Side-chain choices for a nanobody against a PqqD family protein

A glutamine, on a short loop between a strand and a helix, sits at the heart of this site on the HPr-rel-A system PqqD family protein from Thioalkalivibrio. The binder facing it is a nanobody. All structures and binding outcomes here are computed predictions, not experimental measurements.

Target sequence: MSVSEESLALIPLPAAHVRAWGESVVVYDQRCGETHVLQPPLIDIFQALQEGPMTPATLFEYLEQRYDATEGDLVDAMQAGLSQLRQHDLIRVSPESRDA

Starting nanobody: QWQLVESGGGLVQAGGSLRLSCTASGRTSSDADMGWYRQTAGNEREWVAFIQYTGTTLYADSVKGRFTISRDNAKNTVYLQMNSLKPEDTAVYYCARYEEDSERGPTYAYWGQGTPVTVSS

The predicted pose of the binder on its target:
């Protein structure tokens, strides 16, 4: 079994449990009954991953188009956002990258 | 509970500067991620700047090189320094603060009432 660069994917969420609310995105996680309000850059990370799995490199390029920050600051912000999404069990590593 | 109070808005000529403040009144549990948003009549609210708990800052392209967000954690206050103001910056500016009940619990957003900024040509 070879190990390759990992894609990140959202957990499966029913559309009814993801709502745009003004300038925010609200996610209801029925597995634990908790609600999460997403702030920058989590909003854009989540929206990017709604289109499908992405590697961290591809996700960074997506964010680079949407934010004015130094490269180091944007990397830090992306990693913090990914850590929050992992902490709340909203993303996972996708095996898809191996199948390509 | 929480109350966010924005101040520092007003009328300024194009090319001028303003500094907005957002102070959390009431007990807070820790430093938090905070941001500034703005809204003009008839348009969607636009995100402007964000400062993470760690001090990392992010900006919208529309304010590139002109606005600076900063924080005084001891005062629970976030500032938005707005320089080289343009008429297009005219909006009501809102502060937002994001918190969690616990490390793994739900997350919340708290909003201020807004402070109006008018930039005249």
């Amino acid at each position: 079994m070879s190990v390759s660069e990992e894609s990140l994917a959202l957990i499966p969420l029913p559309a009814a449990h993801v709502r745009a609310w003004g300038e925010s995105v609200v996610v209801y996680d029925q597995r634990c009954g908790e609600t999460h309000v997403l702030q920058p850059p989590l909003i854009d990370i989540f929206q990017a991953l709604q289109e499908g799995p992405m590697t961290p490199a591809t996700l960074f390029e997506y964010l680079e188009q949407r934010y004015d920050a130094t490269e180091g600051d944007l990397v830090d912000a992306m990693q913090a956002g990914l850590s929050q999404l992992r902490q709340h069990d909203l993303i996972r590593v996708s095996p898809e990258s191996r199948d390509a | 509970q929480w109350q966010l109070v924005e101040s520092g808005g007003g009328l300024v000529q194009a090319g001028g500067s303003l500094r907005l403040s957002c102070t959390a009144s009431g007990r807070t549990s820790s430093d938090a991620d905070m941001g500034w948003y703005r809204q003009t009549a008839g348009n969607e609210r636009e995100w402007v700047a964000f400062i993470q708990y760690t001090g990392t800052t992010l900006y919208a392209d529309s304010v590139k090189g002109r606005f600076t967000i900063s924080r005084d954690n001891a005062k629970n206050t976030v500032y938005l320094q707005m320089n080289s103001l343009k008429p297009e910056d005219t909006a009501v500016y809102y502060c937002a603060r994001y918190e969690e009940d616990s490390e793994r619990g739900p997350t919340y957003a708290y909003w201020g009432q807004g402070t109006p900024v008018t930039v005249s040509s």

Residues are numbered sequentially along each chain, with no antibody scheme, and the central glutamine is target Q39. Each mutant makes one swap in the nanobody and is compared with the current lead, which at first is the starting design.

Q: How does T107V, in CDR3, fare?

A: It ranks far lower. Binder T107 pairs its backbone with that of target T35 and also hydrogen-bonds to the backbone of target V37. Valine has a similar shape but no hydroxyl, and the mutant cannot be placed reliably on the target. The hydroxyl probably helps anchor the loop to this strand.

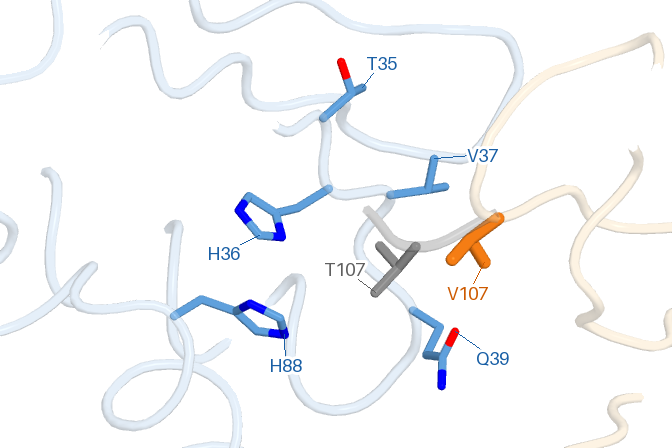
T107V near target T35, H36, V37, Q39 and H88, with the old side chain gray, the new one orange and target residues blue. Here and below, any dashes link polar atoms that lie close in one sampled model; the discussion ignores those that don't recur across predictions.

Q: What does G105Q do in the same loop?

A: The calculation strongly disfavors it. Binder G105 only grazes target E34, H36 and H88, and with glutamine there is no dependable model of the complex. A long side chain may crowd this spot or disturb the bend of the loop.

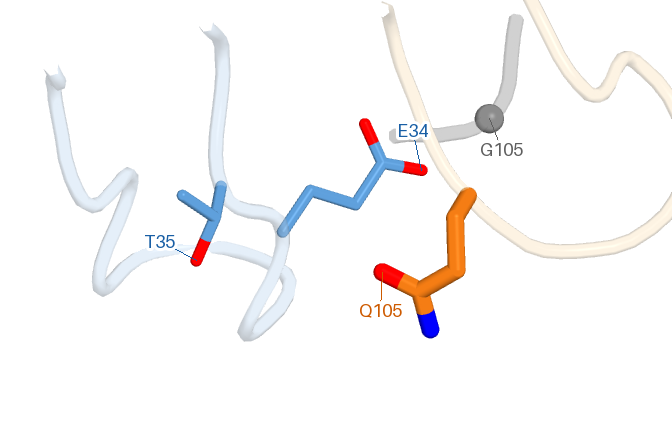
G105Q beside target E34 and T35.

Q: What about T56S, in CDR2?

A: It ranks about level and is not kept. Binder T56 rests against target D73, and serine holds that contact while adding hydrogen bonds to target D73 and D76. Neighboring binder residues gain contacts too, but binder D33 loses its bond to target Q39, and binder F50 trades target Q39 and P40 for P41. The gains and losses may cancel.

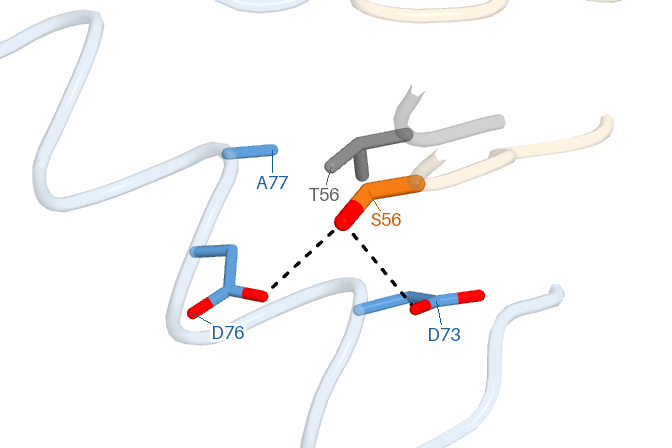
T56S with target D73, D76 and A77.

Q: How does G105N, in CDR3, compare with the current lead?

A: It underperforms badly in silico. Glycine's faint contacts with target E34, H36 and H88 give way to a complex too uncertain to interpret. Although shorter than glutamine, asparagine may still be too bulky here.

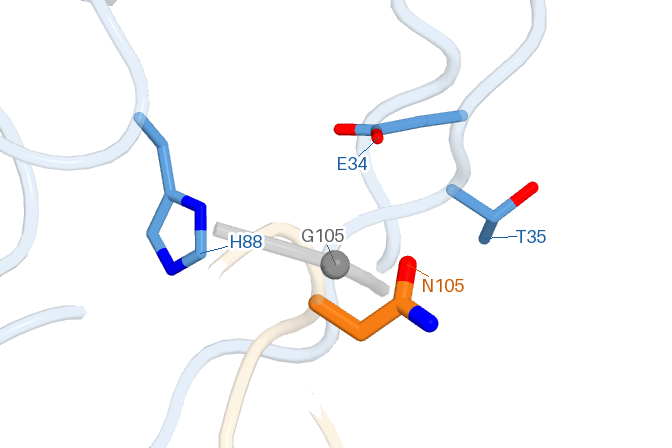
G105N near target E34, T35 and H88.

Q: What happens with T56Y, in CDR2?

A: This mutant ranks far lower. Threonine fits against target D73, whereas the tyrosine version has no trustworthy placement. A large ring probably lacks room beside the target helix.

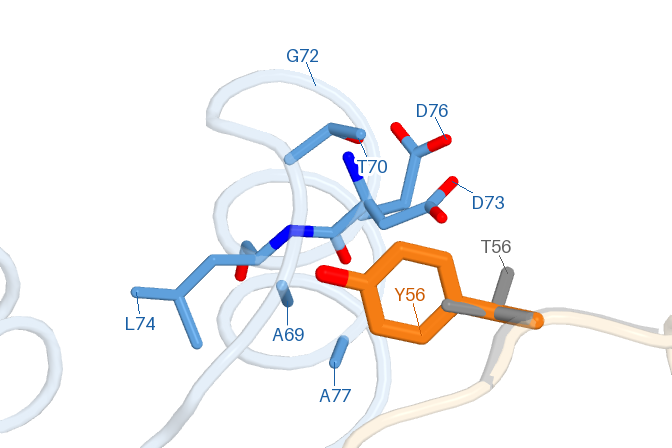
T56Y laid onto the earlier design's pose, near target A69, D73, L74, D76 and A77.

Q: And T56N, at the same position?

A: It is heavily disfavored by the calculation, and how it sits on the target is unclear. Asparagine could in principle hydrogen-bond to target D73, which threonine touches, but its amide reaches farther and may fit poorly.

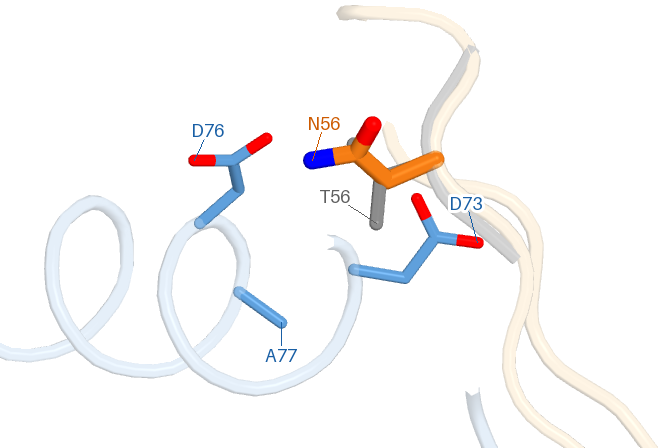
T56N overlaid on the earlier design's pose, with target D73, D76 and A77.

Q: Where does P106D, in CDR3, rank?

A: It ranks higher and becomes the current lead. Proline leans on target E34, while aspartate instead hydrogen-bonds to the backbone of target T35. Elsewhere, the backbone of binder W47 gains a hydrogen bond to target E23, and binder Y37 and A109 lose contact with target E23 and V37, respectively. An extra polar link to the strand plausibly outweighs the lost packing.

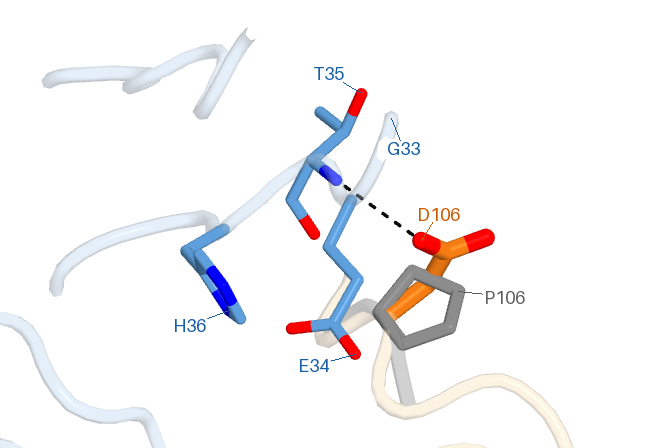
P106D alongside target G33, E34, T35 and H36.

Q: What is the effect of T57A, in CDR2?

A: It outperforms the current lead in silico and is carried forward with P106D. Both threonine and alanine merely brush target A69 and D73, and binder Q52 loses its close contact with target A77. These contacts do not explain the gain.

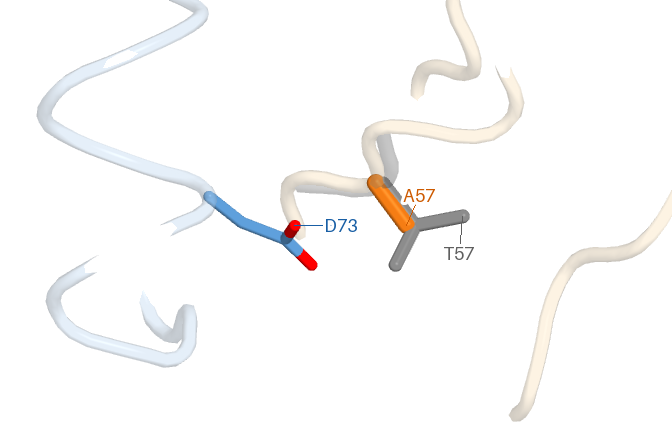
T57A next to target D73.

Q: How does Q52L, also in CDR2, turn out?

A: It ranks far below the current lead. Binder Q52 lies only loosely against target D76, A77 and A80, yet leucine leaves the complex without a credible arrangement. The polar amide may matter more than those light contacts suggest.

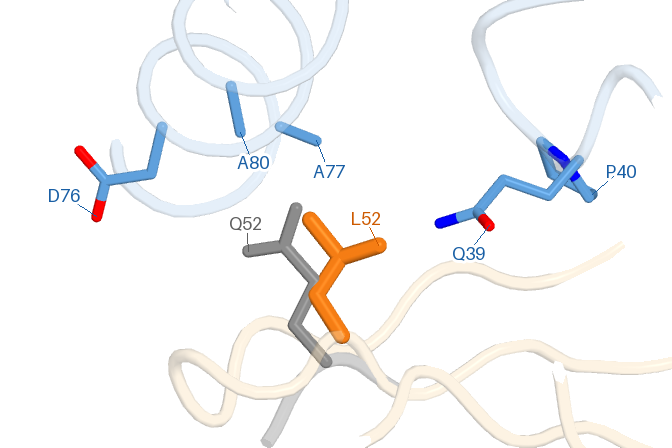
Q52L laid onto the earlier design's pose, among target Q39, P40, D76, A77 and A80.

Q: What comes of D33V, in CDR1?

A: The calculation disfavors it by a wide margin. Binder D33 hydrogen-bonds to target Q39, which a valine side chain cannot do, and the mutant's position is uncertain. Losing that polar partner is likely part of the cost.

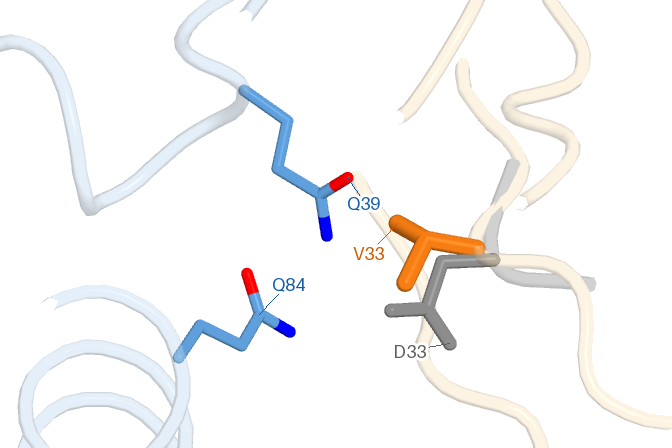
D33V superimposed on the earlier design's pose, near target Q39 and Q84.

Q: Where does T56V, in CDR2, land?

A: It roughly ties with the current lead, so threonine stays. Valine keeps the contact with target D73 and also touches target D76 and A77. Together with the serine, tyrosine and asparagine mutants, this suggests that compactness matters more here than a hydroxyl.

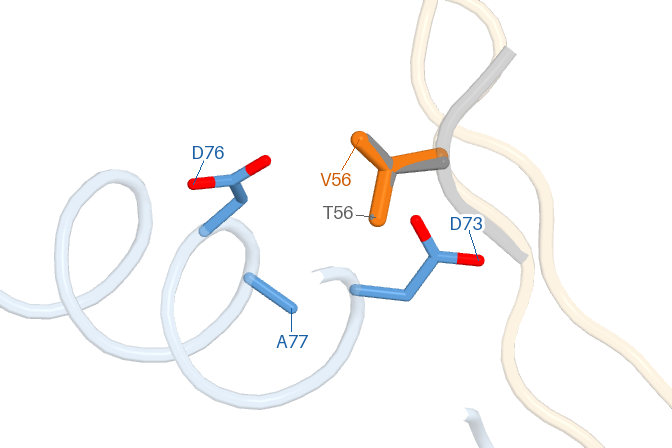
T56V beside target D73, D76 and A77.

Q: How does the calculation treat L58F, in CDR2?

A: It ranks the mutant far lower. Binder L58 nestles among target P40, P41, Y67, L74 and A77, a largely hydrophobic patch. Phenylalanine is hydrophobic too, but yields no reliable complex, perhaps because its rigid ring overfills the space.

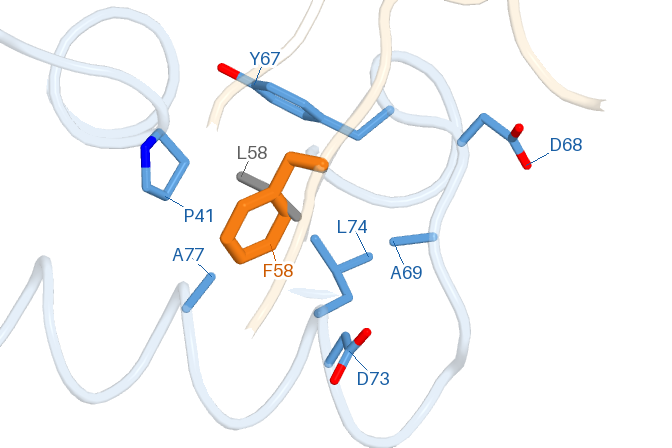
L58F laid onto the earlier design's pose, with target P41, Y67, L74, A77 and their neighbors.

Q: What does Y59R, one position along, do?

A: The ranking is essentially unchanged, and the swap is dropped. Tyrosine and arginine both lie against target D68 and share a backbone-to-backbone hydrogen bond with it. Arginine adds a salt bridge to the same residue, which may barely repay the cost of drawing both charges away from water.

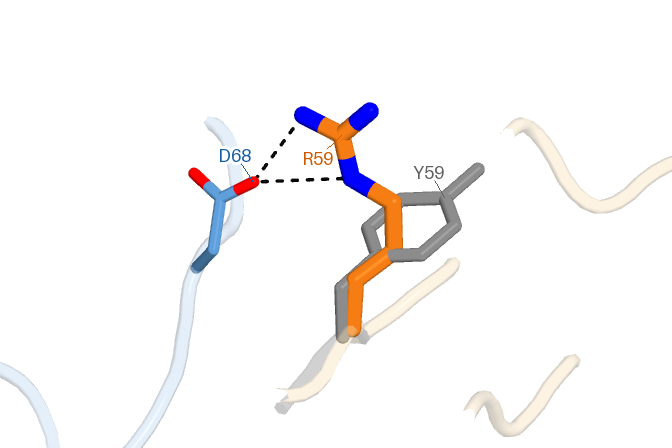
Y59R next to target D68.

Q: How does F50I, in CDR2, perform?

A: It is favored by the calculation and joins T57A/P106D in the current lead. Like phenylalanine, isoleucine sits against target Q39 and P40. Binder Q52 now presses on target A77 and hydrogen-bonds to its backbone, while binder T107 gains contact with target H88. The smaller side chain may let the surrounding surfaces settle closer.

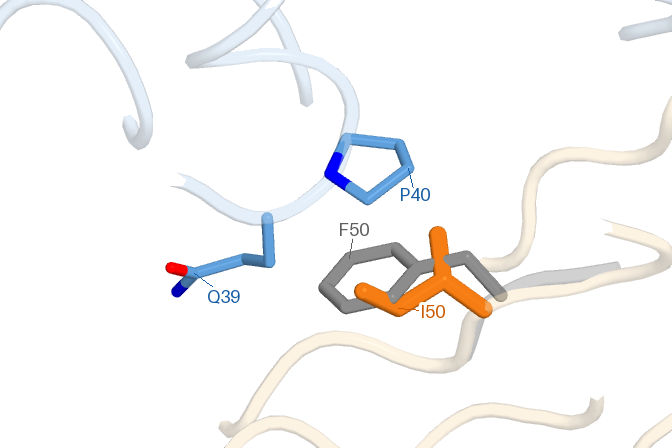
F50I with target Q39 and P40.

Q: What is the result of D33Q, in CDR1?

A: It underperforms severely in silico. Glutamine keeps aspartate's hydrogen bond to target Q39 and adds packing there. However, binder Q52 loses its bond to the backbone of target A77, and binder T56 and T107 lose contact with target A77 and H88, respectively. With valine also disfavored, the position seems to need a group that is both short and polar, and possibly charged.

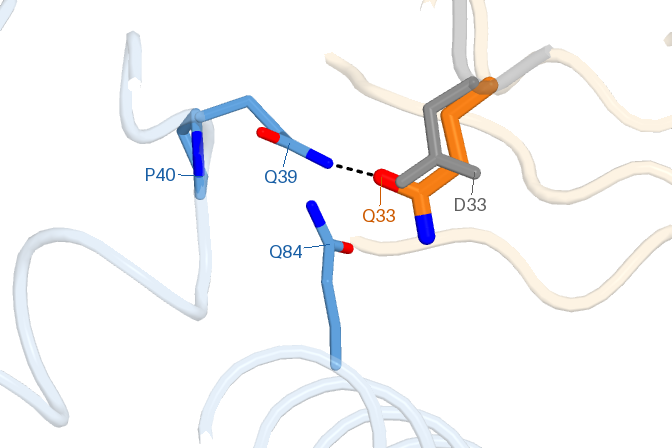
D33Q near target Q39, P40 and Q84.

Q: How does G105S, in CDR3, rank?

A: It is neither favored nor disfavored, and glycine is retained. Serine skims target E34, H36 and H88 just as glycine does. This fits a size limit that excludes asparagine and glutamine, though those swaps are made in the starting design.

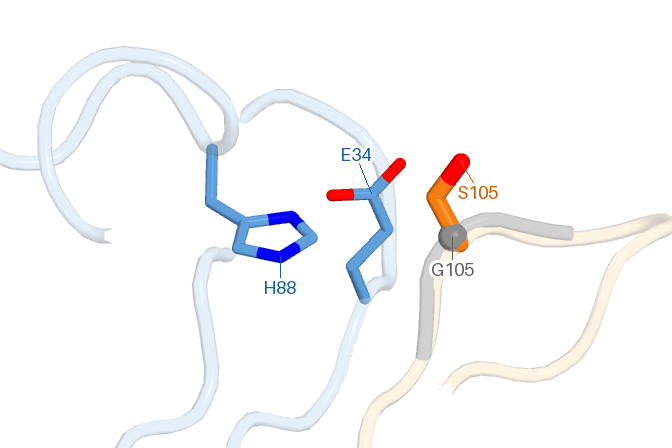
G105S beside target E34 and H88.

The best design overall is F50I/T57A/P106D, which ranks far higher than the start and has a confidently predicted interface.

Final nanobody: QWQLVESGGGLVQAGGSLRLSCTASGRTSSDADMGWYRQTAGNEREWVAIIQYTGTALYADSVKGRFTISRDNAKNTVYLQMNSLKPEDTAVYYCARYEEDSERGDTYAYWGQGTPVTVSS

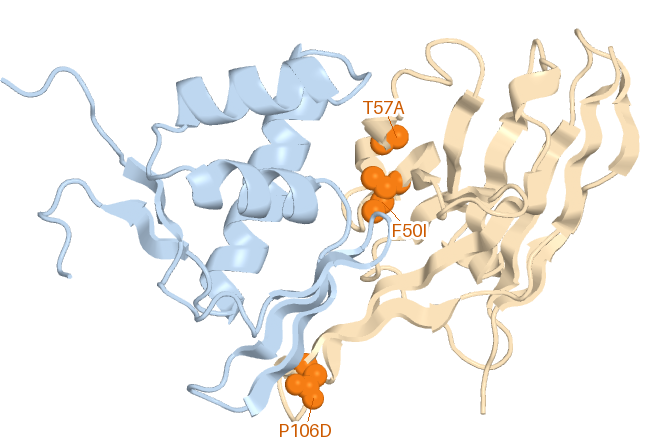
The whole final complex, with the target pale blue, the binder pale orange and the side chains that differ from the start as orange spheres.

The predictions favor a binder that surrounds target Q39 and holds on at both sides. At the center, they prefer a short hydrogen-bonding aspartate at binder position 33, and isoleucine over phenylalanine at 50. Along the target strand from T35 to V37, they prefer side chains that can bond to backbone, with aspartate at binder 106 and threonine at 107, next to a small glycine or serine at 105.

On the other side, they favor leucine at binder 58 for the patch around target P41, Y67, L74 and A77. Near the helix carrying target D73 and A77, they favor polar glutamine at binder 52, a compact residue at 56 and alanine at 57. Binder 59 meets target D68 through its backbone and accepts tyrosine or arginine.

The swaps predicted to weaken binding, and so to be avoided, add bulk at binder 33, 56 or 58, go beyond serine in size at 105, or put a hydrophobic group at 33, 52 or 107. An added hydrogen bond or salt bridge does not by itself ensure a higher rank.